Side-chain chemistry at a nanobody interface with tagatose-bisphosphate aldolase

A binder to this site on tagatose-bisphosphate aldolase from Bacillota had to cover a chemically mixed surface. Strands carrying leucine and threonine alongside arginine and aspartate were flanked by aromatic loop residues and a helical glutamate. Covering such a surface can bury hydrophobic groups, but it also takes water away from charges, which then need other partners. All structures and binding outcomes described here were computed predictions rather than measurements.

The target sequence was: MKRENDGERTMWKWFRKKRITDGEIELILSGTSKDPDPEGWGNTFLYDILELKTGKIIGRCDLRLGNTKTLYIGGNIGYTVYVPYRGKHTAAKACKLLFDVARGFGVKQLIITCNPDNLASYRTCELAGCTLKEIVPVPLDHELYLQGDRYKAIFIKNLVESTD

The starting nanobody, a 114-residue VHH, was: QVQLVESGGGLVQVGGSLRLSCVVSGSVSSLGWMGWYRQAPGKRREMVADIFTLGNAFYAGSVKGRFTISRDNAKKTSYLQMNNVKPEDTGVYYCRLSSDGDYWGQGTQVTVSS

Folding the sequences together gives this model.
């Protein structure tokens, strides 16, 4: 163990950072933010999705911590896989990695939402092991309503059940 | 087809301010992530700022506290407000849209002079 060297302390902090990977993809933290509206989008962690075999960024995902009404409709997880890289269940793999991140924060339950007619996202939620709770209208004052969304399928992931 | 057009670049004095705009045209299924990247001569392109919604903004450490990203979804436009600019902010600034694909603008030159 080296005691006080700027390069060694930076290297040591880097080694202490947990890699978020399943051996095929890795989530690389690119930023964090906090929605100033306490009823808004909460604390967000943004990731690039790295494909390990190619070294390419093939999509993005995020984890939004909180339990606001905004998050009930918008979900605790967002993702996109760029069109050339679709068809490998990458979004579901990214969700499962984000479940592990959320467990590290002590989170007991996550919500993932999608438009009901978005069959790819619907299937992603099922493949990630989420359970459909309900389909609800998007409130008129929600940011997603203003962007054109009208209904959301609300999927639930319980994070404490995986230990048995 | 999707096109991203940057504007607002140019010459700015050290310590000054500049506002960049990026307008998205064409059909996309959603607006997704809108971001700003820059490239100085001889360097790799680097992220400057990125935003998913009006409240979810991310910044490179070198610009945090000086630059602000925002978006107007009705106009399909993102903005980069650059305050207290420094010589190392000189470069070509590209907007990026990450939605159903990964789309890039042509770039706009920003030159910081003393």
């Amino acid at each position: 163990m080296k005691r006080e060297n700027d390069g060694e302390r930076t290297m040591w902090k880097w080694f202490r950072k947990k890699r978020i990977t399943d051996g095929e993809i890795e989530l690389i933290l690119s930023g964090t933010s906090k929605d100033p509206d306490p009823e808004g989008w909460g604390n967000t962690f943004l990731y690039d999705i790295l494909e390990l075999k190619t070294g390419k960024i093939i999509g993005r995902c995020d984890l939004r911590l909180g339990n606001t009404k905004t998050l009930y409709i918008g979900g605790n997880i967002g993702y996109t896989v760029y069109v050339p890289y679709r068809g490998k269940h990458t979004a579901a793999k990214a969700c499962k990695l984000l479940f592990d991140v959320a467990r590290g924060f002590g989170v007991k339950q996550l919500i993932i939402t999608c438009n009901p007619d978005n069959l790819a996202s619907y299937r992603t939620c099922e493949l990630a092991g989420c359970t459909l709770k309900e389909i609800v209208p998007v409130p008129l004052d929600h940011e997603l309503y203003l962007q054109g969304d009208r209904y959301k399928a609300i999927f639930i992931k319980n994070l404490v059940e995986s230990t048995d | 087809q999707v096109q991203l057009v940057e504007s607002g670049g140019g010459l700015v004095q050290v310590g000054g301010s500049l506002r960049l705009s990026c307008v998205v045209s064409g059909s996309v299924s959603s607006l997704g992530w809108m971001g700003w990247y820059r490239q100085a001569p001889g360097k790799r392109r680097e992220m400057v700022a990125d935003i998913f919604t009006l409240g979810n903004a991310f910044y490179a450490g070198s610009v945090k506290g000086r630059f602000t990203i925002s978006r107007d979804n009705a106009k399909k436009t993102s903005y980069l407000q650059m305050n207290n600019v420094k010589p190392e902010d000189t470069g070509v600034y590209y907007c990026r849209l990450s939605s159903d694909g990964d789309y890039w603008g042509q770039g706009t030159q920003v030159t910081v002079s003393s």

Residues are numbered sequentially along each chain, without an antibody numbering scheme. Every edit was made in the nanobody and compared with the parent sequence, meaning the best design up to that point.

The first trial, W33F, changed a CDR1 tryptophan that rested against L46, R60 and D62 on the target's strands. The variant ranked worse, and the tryptophan was kept. No reliable binding pose emerged, so the phenylalanine's contacts could not be assigned. Its smaller ring, which lacks the indole NH, may have been a poorer match for this partly charged patch.

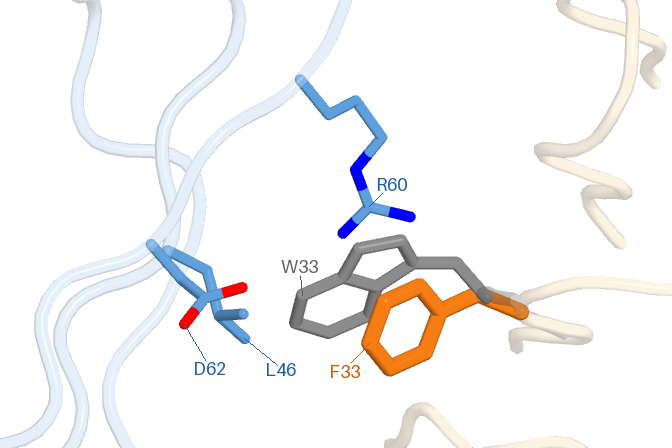
W33F near target L46, R60 and D62, with the old side chain in gray, the new one in orange and target residues in blue. Only one of the repeated predictions is pictured each time, with dashes for its possible hydrogen bonds; the description keeps to bonds found in a majority of the models.

The second trial was G55S/S99D. In CDR2, G55 had no persistent contact with the target, while S99 in CDR3 hydrogen-bonded through its backbone to target T80. The calculation strongly favored the pair, which entered the parent sequence. S55 formed hydrogen bonds to target W41 and E143, and D99 retained the backbone bond to T80. The binder's W33 also gained a hydrogen bond to target D62 and packing against G78 and Y79. A hydroxyl between an indole and a carboxylate offered a plausible explanation, although neither edit was tested alone.

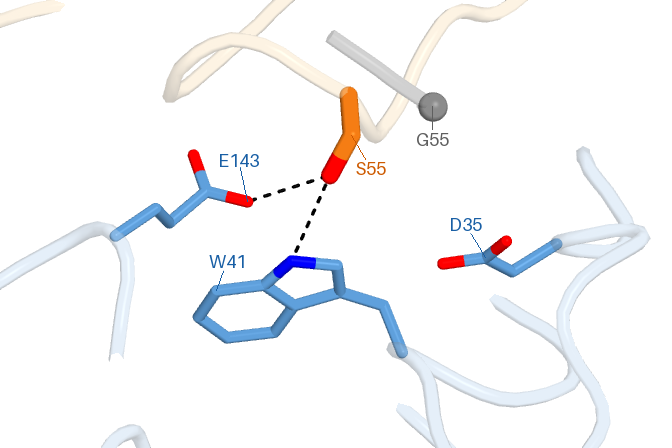
G55S with target D35, W41 and E143.

In the third trial, T53I/D102E, the CDR2 threonine had packed against target W41 and E143 and hydrogen-bonded to the latter, and the CDR3 aspartate had lain against target Y82. This combination scored below the parent sequence and was dropped. I53 extended its packing to target L144 but could not supply the hydrogen bond, whereas E102 added one to Y82. Elsewhere, bonds from binder W33 to target D62 and from binder Y37 to target R60 disappeared. The polar losses may have outweighed the gains, but the cost could not be assigned to either edit.

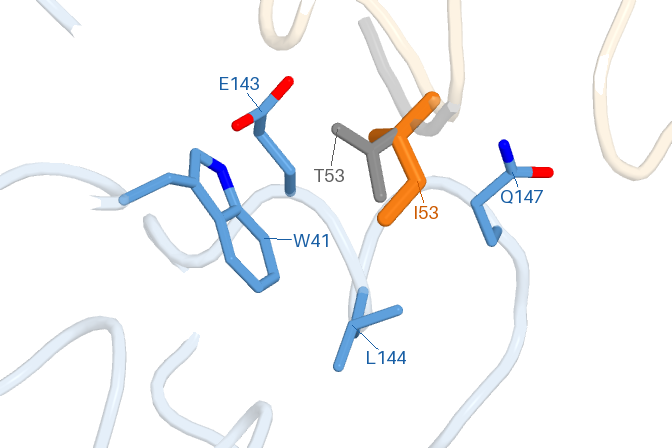
T53I with target W41, E143, L144 and Q147.

The fourth trial, N56L/F58Y, altered two CDR2 residues. N56 had touched target W41 and hydrogen-bonded to S33 and T44, and F58 had covered target G31, T32, S33, T44 and L46. The resulting design was expected to be a stronger binder and became the parent sequence. L56 packed against target W41, T44 and R64. Y58 added contact with target F45 and a hydrogen bond to D62, which binder W33 ceased to make. Binder Y59 and K64 also gained hydrogen bonds to target T32. Leucine may have suited the nonpolar faces of its neighbors better than an amide, though the gain belonged to the pair.

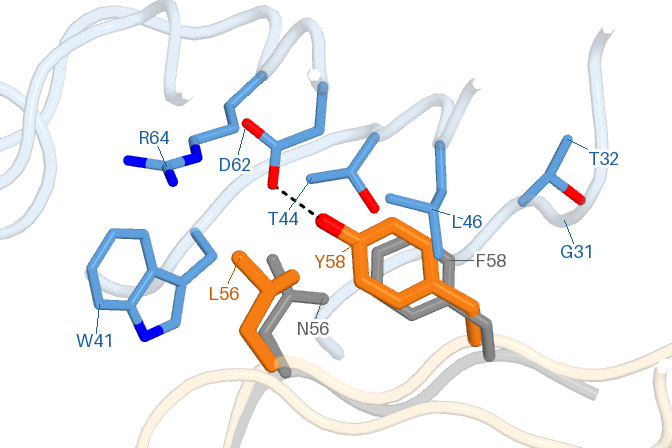
N56L/F58Y with target G31, T32, W41, T44, L46, D62 and R64.

The fifth trial, Y58V, removed that tyrosine, with its broad packing and its bond to target D62. The edit was computed to be favorable and was carried forward. Valine still touched target G31, T32, T44 and L46. The binder's framework residue M47 now reached target S30 and G31, and its T53 bonded to target W41, although W33 lost some packing. A compact side chain probably let neighboring residues settle closer, and the tyrosine's hydrogen bond was evidently dispensable.

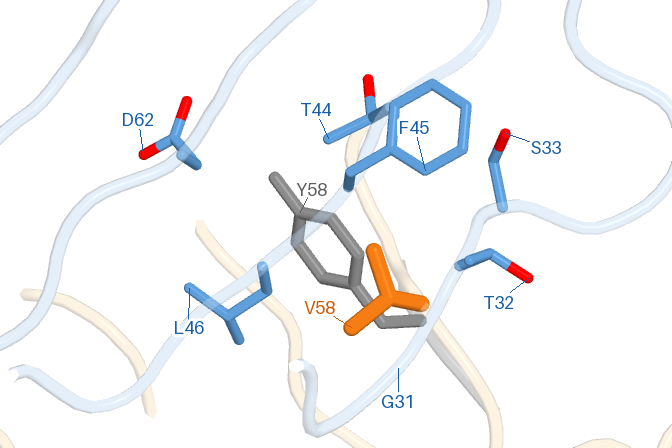
Y58V with target G31, T32, S33, T44, F45, L46 and D62.

The sixth trial introduced T53L/L54F in CDR2, where T53 had packed against and hydrogen-bonded to target W41 and E143, and L54 had only grazed E143. It ranked about level with the parent sequence, which was retained. L53 contacted target W41, E143, L144 and Q147, while F54 touched E143 and L146 and made a backbone hydrogen bond to E143. Wider packing may have offset the missing hydroxyl, so the threonine's hydrogen bonds did not appear essential.

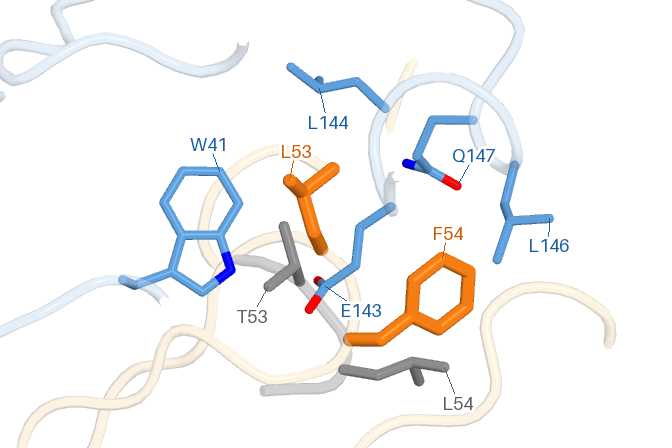
T53L/L54F with target W41, E143, L144, L146 and Q147.

In the seventh trial, S98W replaced a CDR3 serine that sat against target R60 and Y82 and hydrogen-bonded to the tyrosine. The calculation strongly disfavored it, and serine remained. The tryptophan packed on target T80 and Y82 but lost both the hydrogen bond and the R60 contact. Binder W33 also left target D62, and CDR2 contacts shifted toward target L144 and Q147. The indole was probably too bulky to fit without disturbing the surrounding interface.

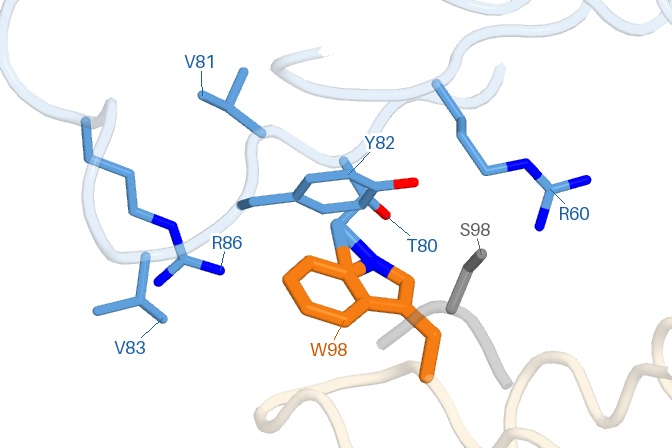
S98W with target R60, T80, V81, Y82, V83 and R86.

The eighth trial, D50H, changed a CDR2 aspartate that touched target L46 and formed a salt bridge with target R60. This variant scored far below the parent sequence and was discarded. Histidine packed against both residues without a salt bridge. The bond from binder Y37 to R60 was lost, as was the packing of W33 on target L46 and D62. A largely neutral ring presumably left the covered arginine without adequate charge compensation.

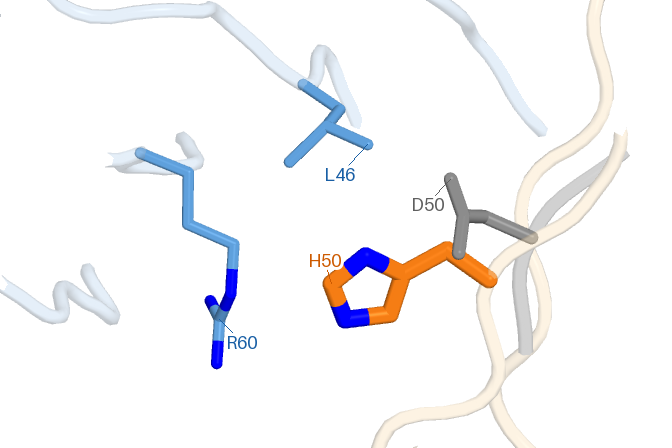
D50H with target L46 and R60.

The ninth trial made W33N, at a tryptophan that now lay against target L46 and D62. The design was expected to be a much weaker binder and was not kept. Asparagine merely brushed target T80, and the nanobody shifted, bringing its F52 onto target L46, R60 and C61. Together with W33F, this suggested that the large indole helped seat the binder on the strands.

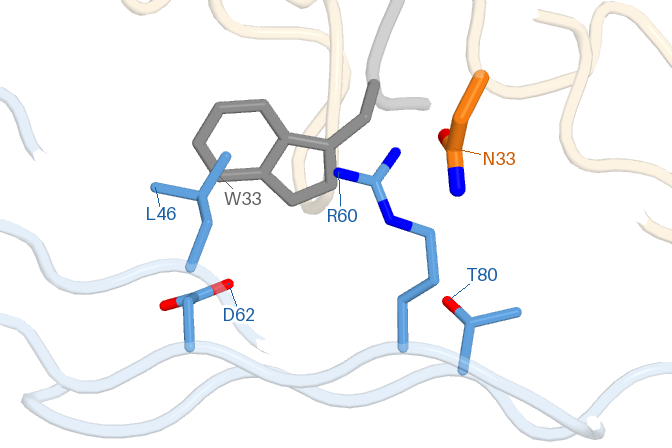
W33N with target L46, R60, D62 and T80.

The tenth trial combined L54I, at the leucine grazing target E143, with S98N, at the serine contacting target R60 and Y82. The pair ranked worse, leaving the parent sequence unchanged. I54 remained peripheral, and N98 hydrogen-bonded to both R60 and Y82 but no longer packed on the tyrosine. Binder K64 lost its contacts with target T32, S33 and K34. The added hydrogen bond may have come at the expense of fit elsewhere, though either edit could have been responsible.

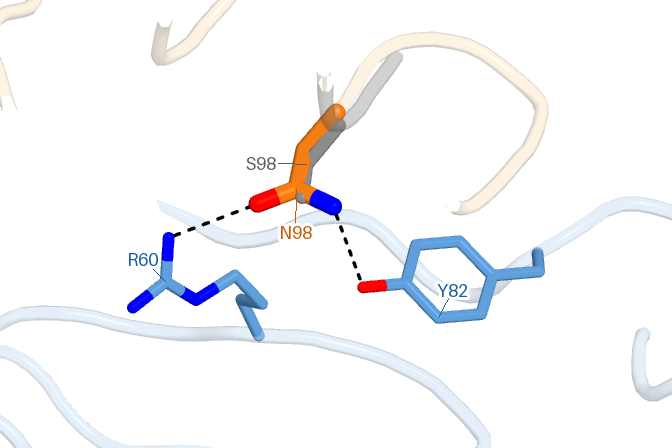
S98N with target R60 and Y82.

The eleventh trial, S55G/S98A, removed the serines that hydrogen-bonded to target E143 and Y82, respectively. It was computed to be unfavorable, and both serines stayed. G55 had no lasting contact, while A98 kept the packing on target R60 and Y82 without the hydrogen bond. Binder M47 also withdrew from target S30 and G31. The result was consistent with a useful role for these hydroxyls but did not separate their contributions.

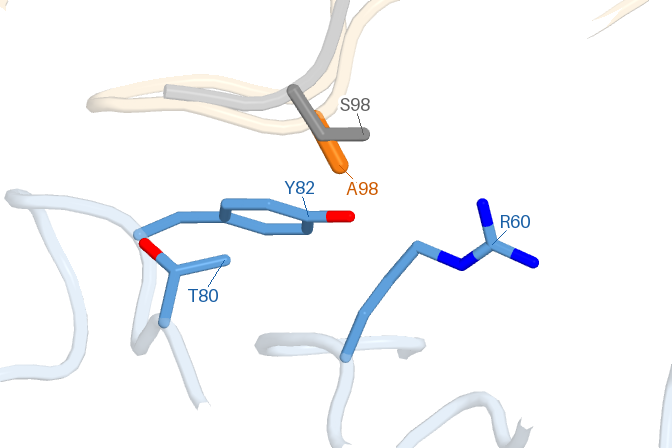
S98A with target R60, T80 and Y82.

The twelfth trial was A57P/D100S. In CDR2, A57 lightly touched target S33 and K34. In CDR3, D100 packed against target V83, shared a backbone hydrogen bond with it and formed a salt bridge to R86. The variant ranked far worse and was set aside. P57 made a backbone bond to target S33, and S100 kept only the backbone bond to V83, in a shifted pose. The lost charge pair and the backbone restriction imposed by proline were both plausible causes.

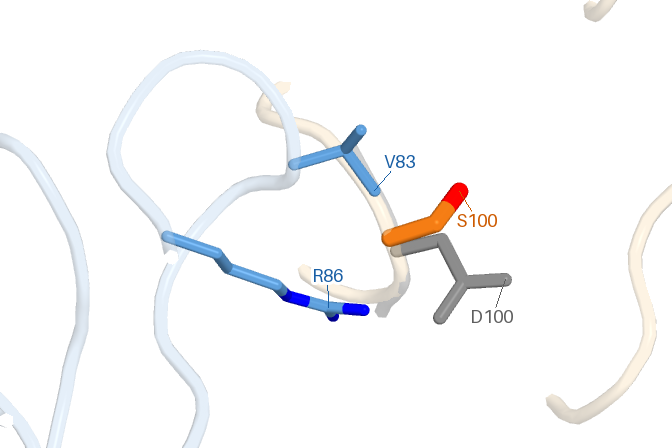
D100S with target V83 and R86.

In the thirteenth trial, D50Y/A57Q replaced the aspartate paired with target R60 and the alanine at the edge of target S33 and K34. The calculation heavily disfavored these edits, and neither was adopted. Y50 packed on target L46 and R60 and hydrogen-bonded to the arginine, while Q57 made a backbone bond to target S33. As with D50H, both the salt bridge and the bond from binder Y37 to R60 vanished. A neutral hydrogen bond was probably no substitute for the carboxylate, although Q57 may have contributed.

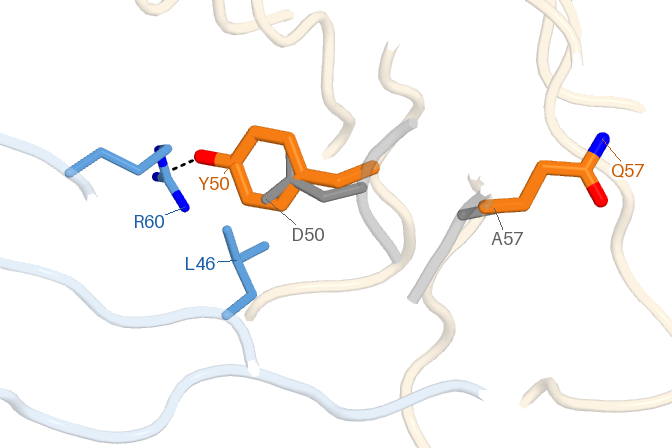
D50Y/A57Q with target L46 and R60.

The fourteenth trial, D102L, exchanged the aspartate resting on target Y82. It scored about the same as the parent sequence, which stayed in place. Leucine also packed on Y82, while some contacts elsewhere were gained and others lost. This position apparently did not need a negative charge.

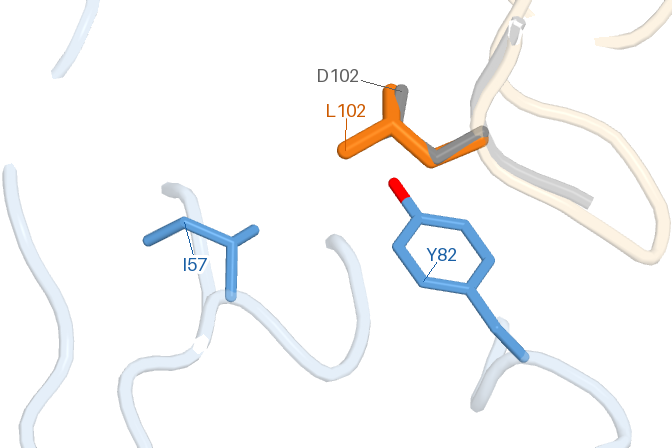
D102L with target I57 and Y82.

The fifteenth trial, V58Q/D100I, altered the valine over target G31, T32, T44 and L46 and the aspartate engaging target V83 and R86. The pair was computed to be unfavorable and was not retained. Q58 hydrogen-bonded to target S30 and touched L46, but I100 made no stable contact. The pose shifted, bringing binder S30 and L31 to target D149 and Q147, respectively. Reduced packing at position 58, release of the CDR3 anchor, or both could have explained the decline.

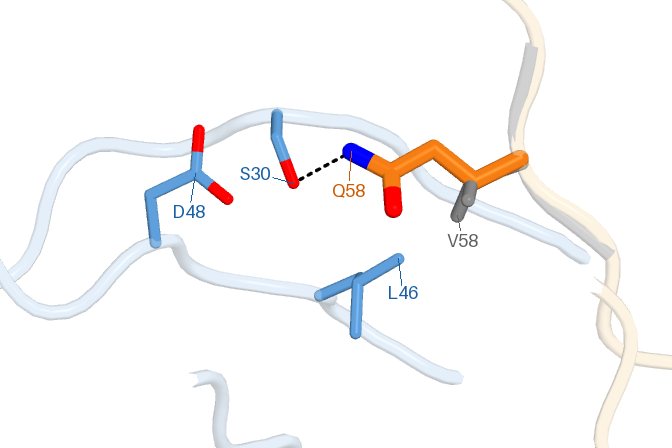
V58Q/D100I at position 58, with target S30, L46 and D48 and the old binder superimposed on the new pose.

The best design overall came from the fifth trial and carried G55S/N56L/F58V/S99D relative to the start. It ranked far better than the starting nanobody, with a confidently predicted interface.

Its sequence was: QVQLVESGGGLVQVGGSLRLSCVVSGSVSSLGWMGWYRQAPGKRREMVADIFTLSLAVYAGSVKGRFTISRDNAKKTSYLQMNNVKPEDTGVYYCRLSDDGDYWGQGTQVTVSS

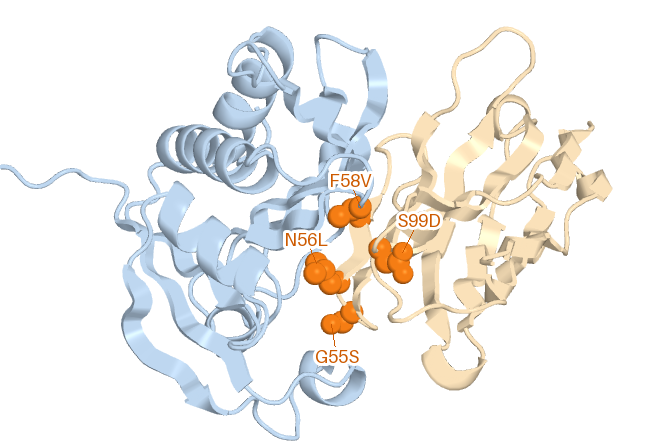
The final complex, with the target in pale blue, the binder in pale orange and side chains differing from the start as orange spheres.

On the target's strands, the predictions favored a carboxylate at binder position 50 facing R60 and a tryptophan at 33 over L46 and D62. They also favored the compact valine over tyrosine at binder position 58, against target G31, T32, T44 and L46. Small hydroxyl-bearing serines were preferred at binder position 98, beside target Y82, and at 55, beside target E143. Leucine at 56 against target W41 and aspartate at 100 opposite target R86 completed the favored arrangement, with D99 bonding to target T80 through its backbone. The evidence for positions 55, 56, 99 and 100 came only from paired edits. Binder position 102, and 53 and 54 together, tolerated hydrophobic replacements without predicted gain. The calculations argued most clearly against removing the negative charge facing target R60, shrinking the binder's W33 or placing a bulky ring at its position 98.